# Nanobody substitutions at the surface of a DUF1330 protein

The target was a bacterial DUF1330 domain-containing protein.

Target sequence: MPAYIIFTRTKTIDRGELEKYWSMIKKTMNGHAIEVLVSYGNFDVLEGEDIEGIVVAKFPDMASAKNWYYSDSYKAAAAHRIKGAIYNGVLVEGIF

Starting nanobody, numbered sequentially rather than by an antibody scheme: QVQLQESGGGLVQPGGSLRLSCAASGFTISTSLMSWVRQAPGEGREWVSSIFVPLNLTWYADSVKGRFTIARDNVKNTLYLLMDSLKSDDTAVYYCAKGYVPTRLSLMDYWGQGTQVTVSS

Folding the sequences together gives this model.
Amino acid sequence: MPAYIIFTRTKTIDRGELEKYWSMIKKTMNGHAIEVLVSYGNFDVLEGEDIEGIVVAKFPDMASAKNWYYSDSYKAAAAHRIKGAIYNGVLVEGIF
Amino acid sequence: QVQLQESGGGLVQPGGSLRLSCAASGFTISTSLMSWVRQAPGEGREWVSSIFVPLNLTWYADSVKGRFTIARDNVKNTLYLLMDSLKSDDTAVYYCAKGYVPTRLSLMDYWGQGTQVTVSS
Repeated sequence: MPAYIIFTRTKTIDRGELEKYWSMIKKTMNGHAIEVLVSYGNFDVLEGEDIEGIVVAKFPDMASAKNWYYSDSYKAAAAHRIKGAIYNGVLVEGIF
Repeated sequence: QVQLQESGGGLVQPGGSLRLSCAASGFTISTSLMSWVRQAPGEGREWVSSIFVPLNLTWYADSVKGRFTIARDNVKNTLYLLMDSLKSDDTAVYYCAKGYVPTRLSLMDYWGQGTQVTVSS
């Protein structure tokens, strides 16, 4: 069963740190099976609180998603993401 | 000091083409989210296109899809807008902008001075 990580960015607080995260993200994908389906594409908030953007990444399974998310390379990048902006993140198993 | 300098605008007939350039300094576009925005006479600003350079992902407003192409040259630190099949409705001042949300103009921190594009027969 494929798995999806969905990030919504609710507020940018340090643009330099966010750009640092962006500069590191491609290297974190090396050795992982990740398909980026949405990265800051156009969106409409149909219900709920406003967001700045959304990222959807697809993985072969839940374990593959966790291997990337908890990898040392992603943790190093994520430290800058957390300093740079407020996100909500979920990992969900898909039916396809 | 972040600076953005647009160029390449001009007068063109309907159906014509132009390439706009935006020279960036004070930051590297290779790690940035960059956008083109336009403002027609007497109207508000309209988002045109964005590129998330780290992953080479691009988006376009419906009004320009299939006619405009956003591109960049990381070595020259320059953003481009290749405009084909121009229409009179494309007449506007075109700005390049650096921001963190592609379609949210209020979240674009830095803007160039703009370059005029005029499409008339």

All structures and effects described here were computed, and none was confirmed by experiment.

## The three binder loops

Step 1 assessed L55R/L107F, and its predicted binding was weaker than that of the starting design, which served as the first parent sequence. The pair put a positive charge in the binder's CDR2 and an aromatic ring in CDR3. Neither design could be placed reliably on the target, so no contact explained the loss. Both leucines were kept.

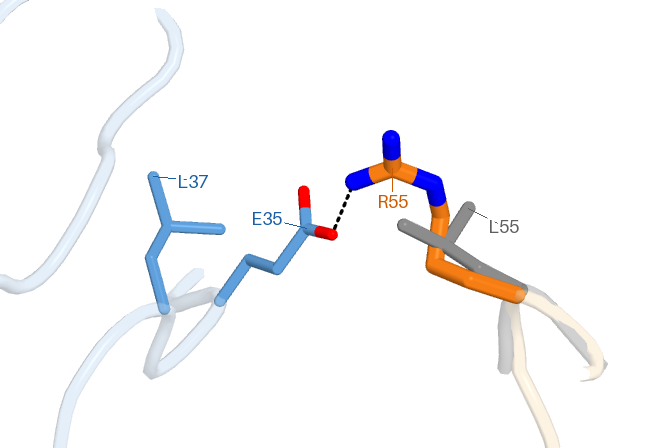
Binder L55R near target E35 and L37, with the old binder laid onto the new pose, the old side chain in gray, the new one in orange and target residues in blue. Only one of the repeated predictions is pictured each time, with dashes for its possible hydrogen bonds; a bond that most other predictions lack is treated as absent in the text.

In step 2, grafting S32A onto the parent sequence loosened its predicted grip on the target. The substitution removed only a hydroxyl group from CDR1. With the binding mode uncertain before and after, the role of that group remained unknown, and serine stayed.

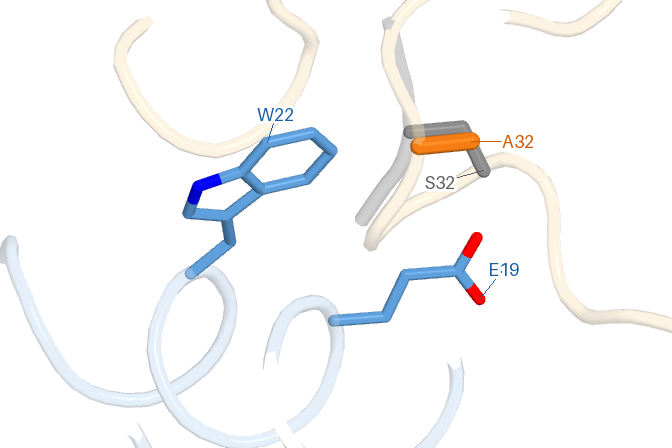
Binder S32A shown with target E19 and W22.

Step 3 considered L33W/Y100T, which left modelled binding about the same. CDR1 gained a large aromatic side chain, while CDR3 exchanged one for a small polar residue. The complex was still poorly defined, and two neutral changes could not be distinguished from two that cancelled. Neither was carried forward.

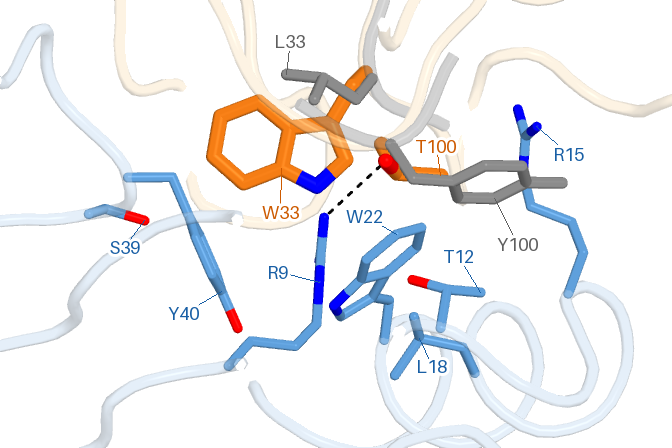
Binder L33W/Y100T among target R9, T12, R15, W22 and Y40.

In step 4, F52I was predicted to reduce affinity compared with the parent sequence. Isoleucine kept this CDR2 position hydrophobic but gave up the flat ring. The result suggested that size or shape mattered here, although no dependable pose was available to show why. Phenylalanine was retained.

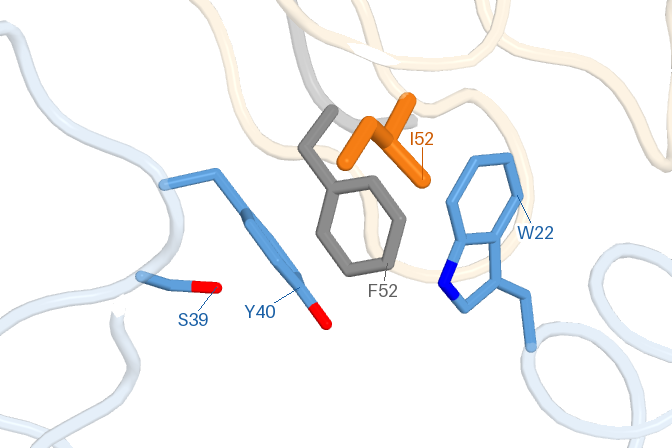
Binder F52I shown with target W22, S39 and Y40.

Step 5, variant F52Q/K98R, gave a predicted loss of affinity. The same CDR2 ring became a polar amide, and a CDR3 lysine became a bulkier residue of equal charge. The loss agreed with a preference for phenylalanine, but the pose remained unresolved and either substitution could have been responsible. Both were discarded.

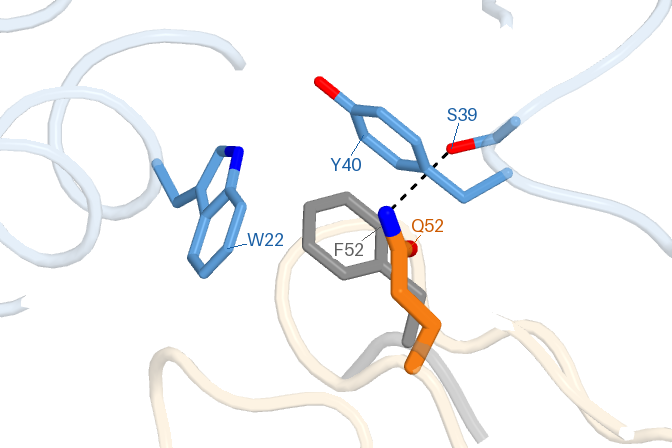
Binder F52Q shown with target W22, S39 and Y40.

## Side chains of CDR3 and CDR2

Step 6 assessed Y100L, whose predicted binding was stronger than that of the parent sequence. With tyrosine at this CDR3 position the binder had no clear placement, whereas with leucine it took up a defined one. Binder L100 formed a backbone hydrogen bond to target R9 and packed against target T12 and R15.

A backbone bond does not require a particular side chain, so leucine may have helped by fitting where the larger tyrosine could not, letting the main chain approach. Its packing partners were chemically reasonable, since threonine has a methyl group and arginine has a hydrocarbon stem beneath its charged tip. Y100L entered the parent sequence.

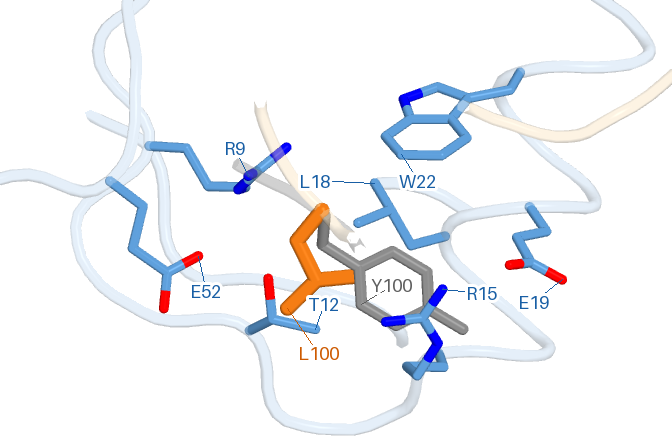
Binder Y100L among target R9, T12, R15, L18 and W22.

In step 7, introducing L55K greatly loosened the predicted grip. In the parent sequence, this CDR2 leucine lay in light contact with target I25, K26, M29 and S39, and with lysine the binder could no longer be positioned reliably. A charge was probably unwelcome beside the target's nonpolar I25 and M29 and its positive K26. The loss with arginine in step 1 was consistent with this reading, and leucine stayed.

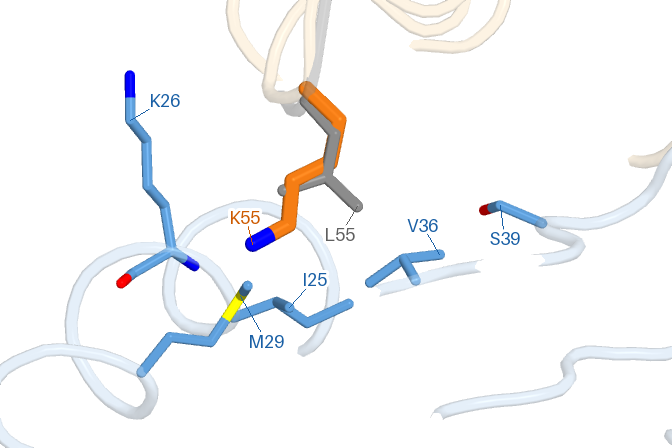
Binder L55K laid onto the earlier design's pose, with target I25, K26, M29, V36 and S39.

Step 8 turned to G99S, which left computed binding essentially alone. Glycine and serine at this CDR3 position both made a backbone hydrogen bond to target R15, and in the variant binder K98 also packed against that arginine. The site apparently had room for a small side chain without benefiting from it. The substitution was not adopted.

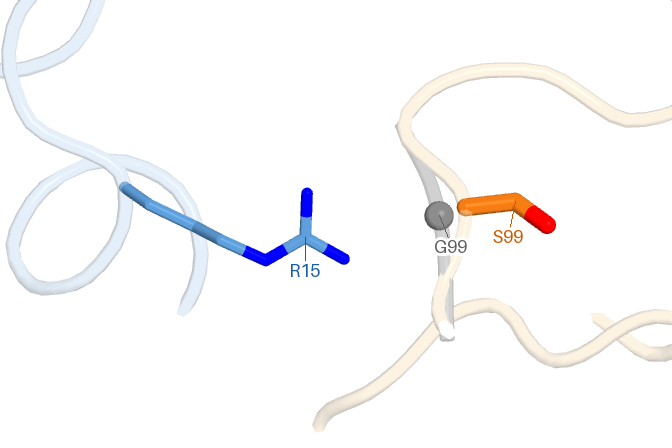
Binder G99S beside target R15.

In step 9, V101I was predicted to preserve affinity. The CDR3 valine had only grazed target R9, Y40, F43, E52 and G53, whereas isoleucine packed against all of these except R9. Binder L55 also settled against target I25. The closer packing brought no clear advantage, suggesting that hydrophobic bulk was not what this site lacked, and valine remained in the parent sequence.

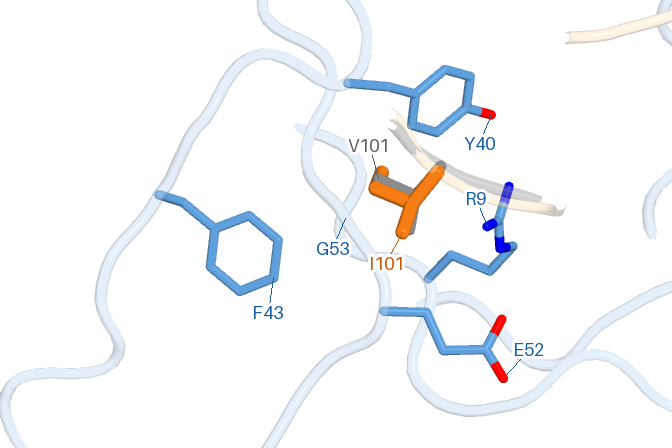
Binder V101I among target R9, Y40, F43, E52 and G53.

## CDR1 and CDR2 along the helical surface

Step 10, variant T31S/L57I, gave a predicted gain in affinity. In CDR1, T31 had packed against target S23, while the smaller serine only brushed target E19, W22 and S23. In CDR2, position 57 made marginal contact with target S39 both before and after. These contacts did not explain the gain, and neither substitution could be credited alone. Both joined the parent sequence.

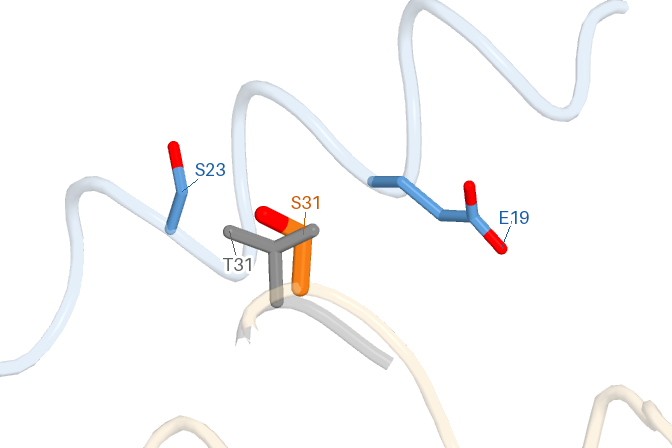
Binder T31S beside target E19 and S23.

Step 11 assessed S31Y/Y110T, and its modelled binding was weaker than that of the parent sequence. Tyrosine at binder position 31 restored packing against target S23, but threonine at position 110 in CDR3 lost the light contact with target R15 and found no stable replacement. The cost could have come from added bulk beside the helix or from removing a ring near the arginine. The pair was set aside.

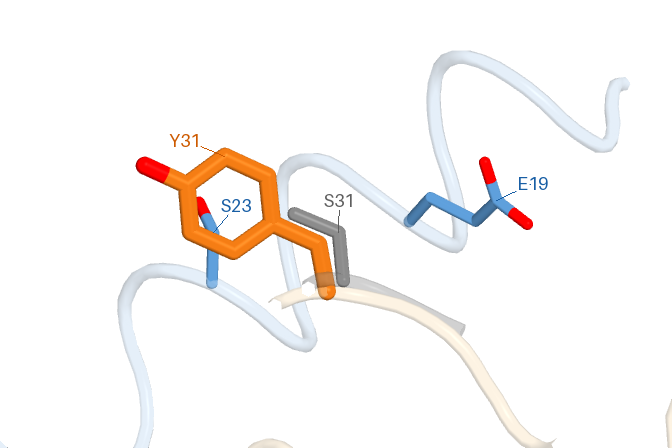
Binder S31Y beside target E19 and S23.

In step 12, grafting P54Y onto the parent sequence sharply weakened its predicted hold. The CDR2 proline had rested against target W22, and the variant had no well-defined pose. Proline offers a compact ring that packs well on tryptophan, and it also restricts the backbone of its own loop. Tyrosine may have upset either property, and proline was kept.

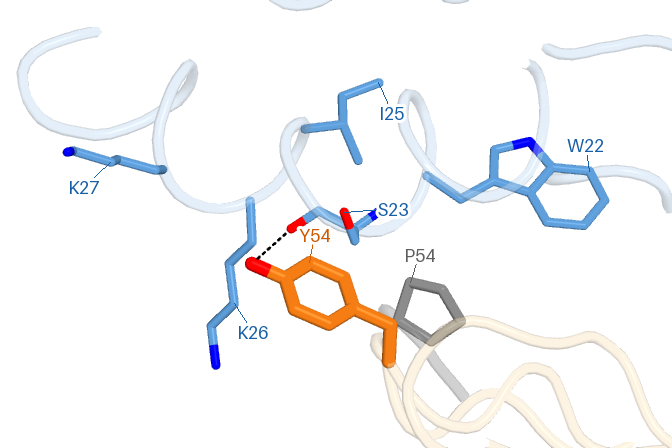
Binder P54Y shown with target W22, S23, I25, K26 and K27.

## CDR3 against the target's strands and loop

Step 13 considered L100H/V101L, which made predicted binding far worse. In the parent sequence, binder L100 bonded through the backbone to target R9 and packed against T12 and R15, while binder V101 rested on target Y40. The variant could not be placed with confidence. A polar ring may have suited position 100 poorly, or leucine may have had an awkward shape for position 101. Neither was retained.

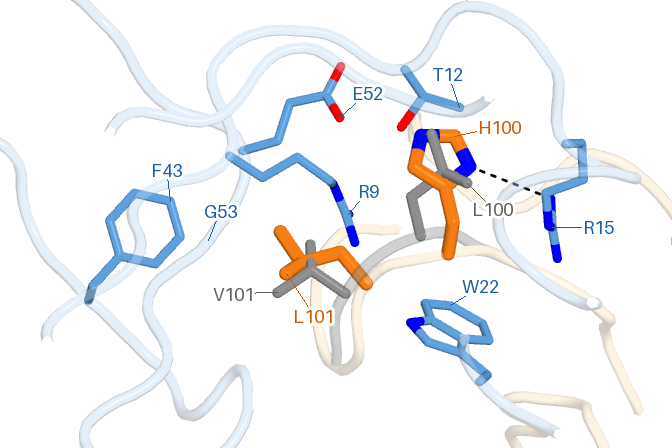
Binder L100H/V101L among target R9, T12, R15, F43 and E52.

In step 14, V101S was predicted to enhance affinity greatly compared with the parent sequence. Valine's packing against target Y40 gave way to glancing contacts with target R9, Y40 and E52, so the contacts alone did not account for the gain.

One possibility was that a small polar side chain sat more comfortably near the target's charged R9 and E52, or allowed CDR3 to relax. That would fit the lack of benefit from isoleucine in step 9 and the loss with the leucine-containing pair in step 13. V101S was carried forward.

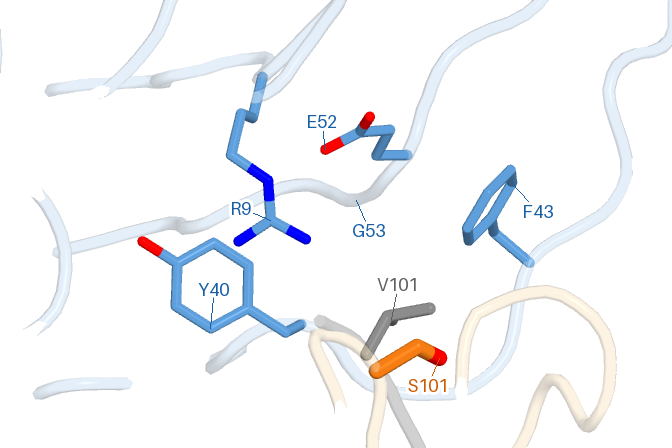
Binder V101S among target R9, Y40, F43, E52 and G53.

Step 15, variant F52I/R104I, gave a large predicted loss of affinity. Binder F52 had packed against target W22, and binder R104 had lain against target F43 while hydrogen bonding to its backbone. No reliable pose remained after the change. An isoleucine side chain offers neither an aromatic face nor arginine's reach and hydrogen bond donors, so both substitutions could have contributed. Because F52I had been unfavorable alone in step 4, the loss could not simply be assigned to R104I. Both were rejected.

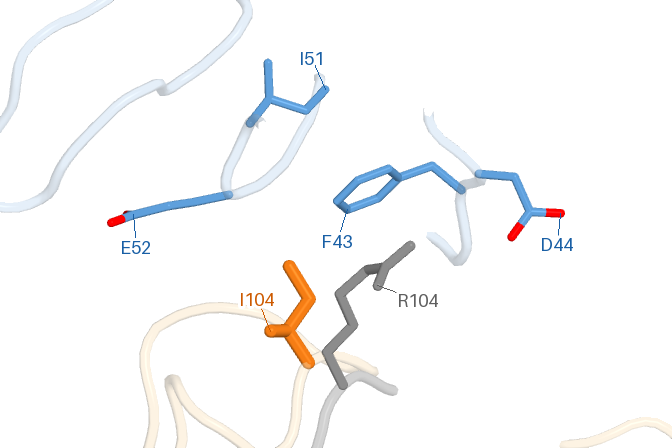
Binder R104I shown with target F43, D44, I51 and E52.

## Around target S23, R15 and W22

Step 16 assessed S31D, whose expected binding was on par with that of the parent sequence. Aspartate packed against target S23, where the CDR1 serine had only skimmed the helix. Even a negative charge in the neighborhood of target E19 carried no evident net cost, suggesting a fairly tolerant position. Serine stayed.

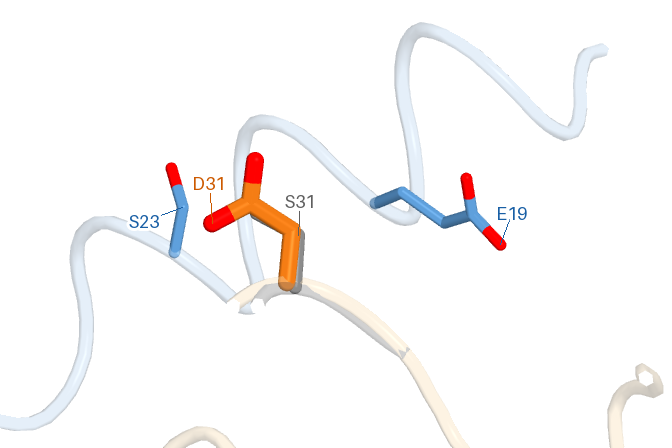
Binder S31D beside target E19 and S23.

In step 17, adding L100S/L107Y to the parent sequence loosened its predicted grip. Binder S100 kept the backbone hydrogen bond to target R9 but lost the packing against T12 and R15, and binder D109 also ceased to pack against that arginine. Binder Y107 lay against target E52, as leucine had, and added a hydrogen bond to the backbone of target I51. Binder S101 gained hydrogen bonds to target R9 and the backbone of target E52.

New hydrogen bonds often yield little because polar groups must first give up their bonds to water. Here they may have failed to repay the lost packing around target R15, although the two substitutions were not tested separately. The parent sequence was unchanged.

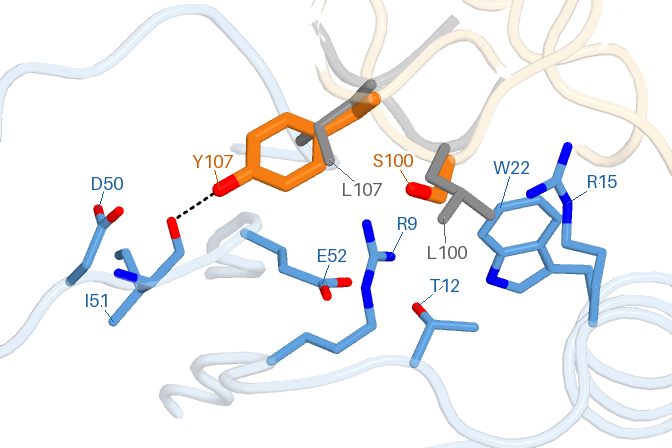
Binder L100S/L107Y among target R9, T12, R15, I51 and E52.

Step 18 considered P54L/I57V, which made computed binding much worse. Leucine at binder position 54 still packed against target W22, but its neighbor L55 lost its packing against target I25 and K26. The shorter valine at binder position 57 gave up faint contacts with target V36 and S39. Together with step 12, this suggested that proline helped to shape CDR2 and position L55, though I57V may have shared in the loss. Neither substitution was kept.

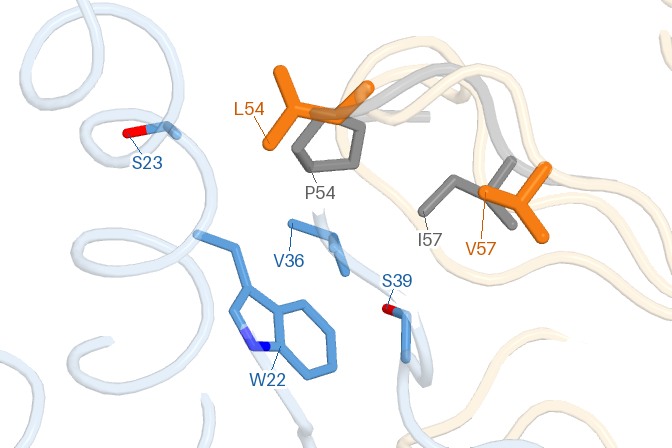
Binder P54L/I57V shown with target W22, S23, V36 and S39.

## The interface as a whole

The best design in the series was the step 14 variant, which carried T31S/L57I/Y100L/V101S. It was predicted to bind far better than the starting design, and its interface was modelled with confidence.

Final sequence: QVQLQESGGGLVQPGGSLRLSCAASGFTISSSLMSWVRQAPGEGREWVSSIFVPLNITWYADSVKGRFTIARDNVKNTLYLLMDSLKSDDTAVYYCAKGLSPTRLSLMDYWGQGTQVTVSS

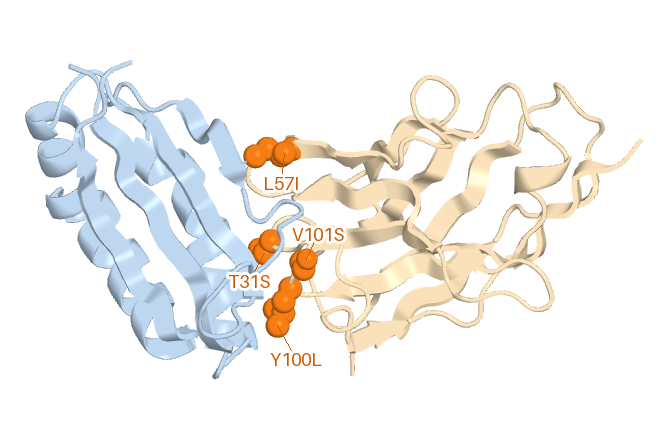
The whole final complex, with the target in pale blue, the binder in pale orange and the side chains that differ from the start as orange spheres.

On the target's helical surface, the predictions favored nonpolar side chains of particular shapes. Binder L33, F52 and P54 gathered around target W22, with an aromatic ring preferred at position 52 and proline at 54. Binder L55 supplied an uncharged, hydrophobic partner for target I25 and K26, while binder W59 rested on target G41 in a loop.

In CDR3, the predictions favored leucine at position 100, against target R9, T12 and R15, followed by a small polar serine at 101. These were the only gains traced to single substitutions. Binder D109 formed a salt bridge with target R15, against which binder Y110 also packed, and binder K98 paired with target E19 despite lying close to the like charge of target R15. Binder P102, R104 and L107 met target Y40, F43 and E52, respectively. These supporting contacts appeared in the model but were not tested individually.

The predictions argued against a positive charge at binder position 55, against replacing F52 or P54, and, less directly, against a polar residue at 100. Positions 31 and 99 tolerated modest changes without benefit. Added packing or hydrogen bonds did not reliably improve predicted affinity, and the favored binder kept its close nonpolar fit around target W22 and R15 while leaving its own position 101 small.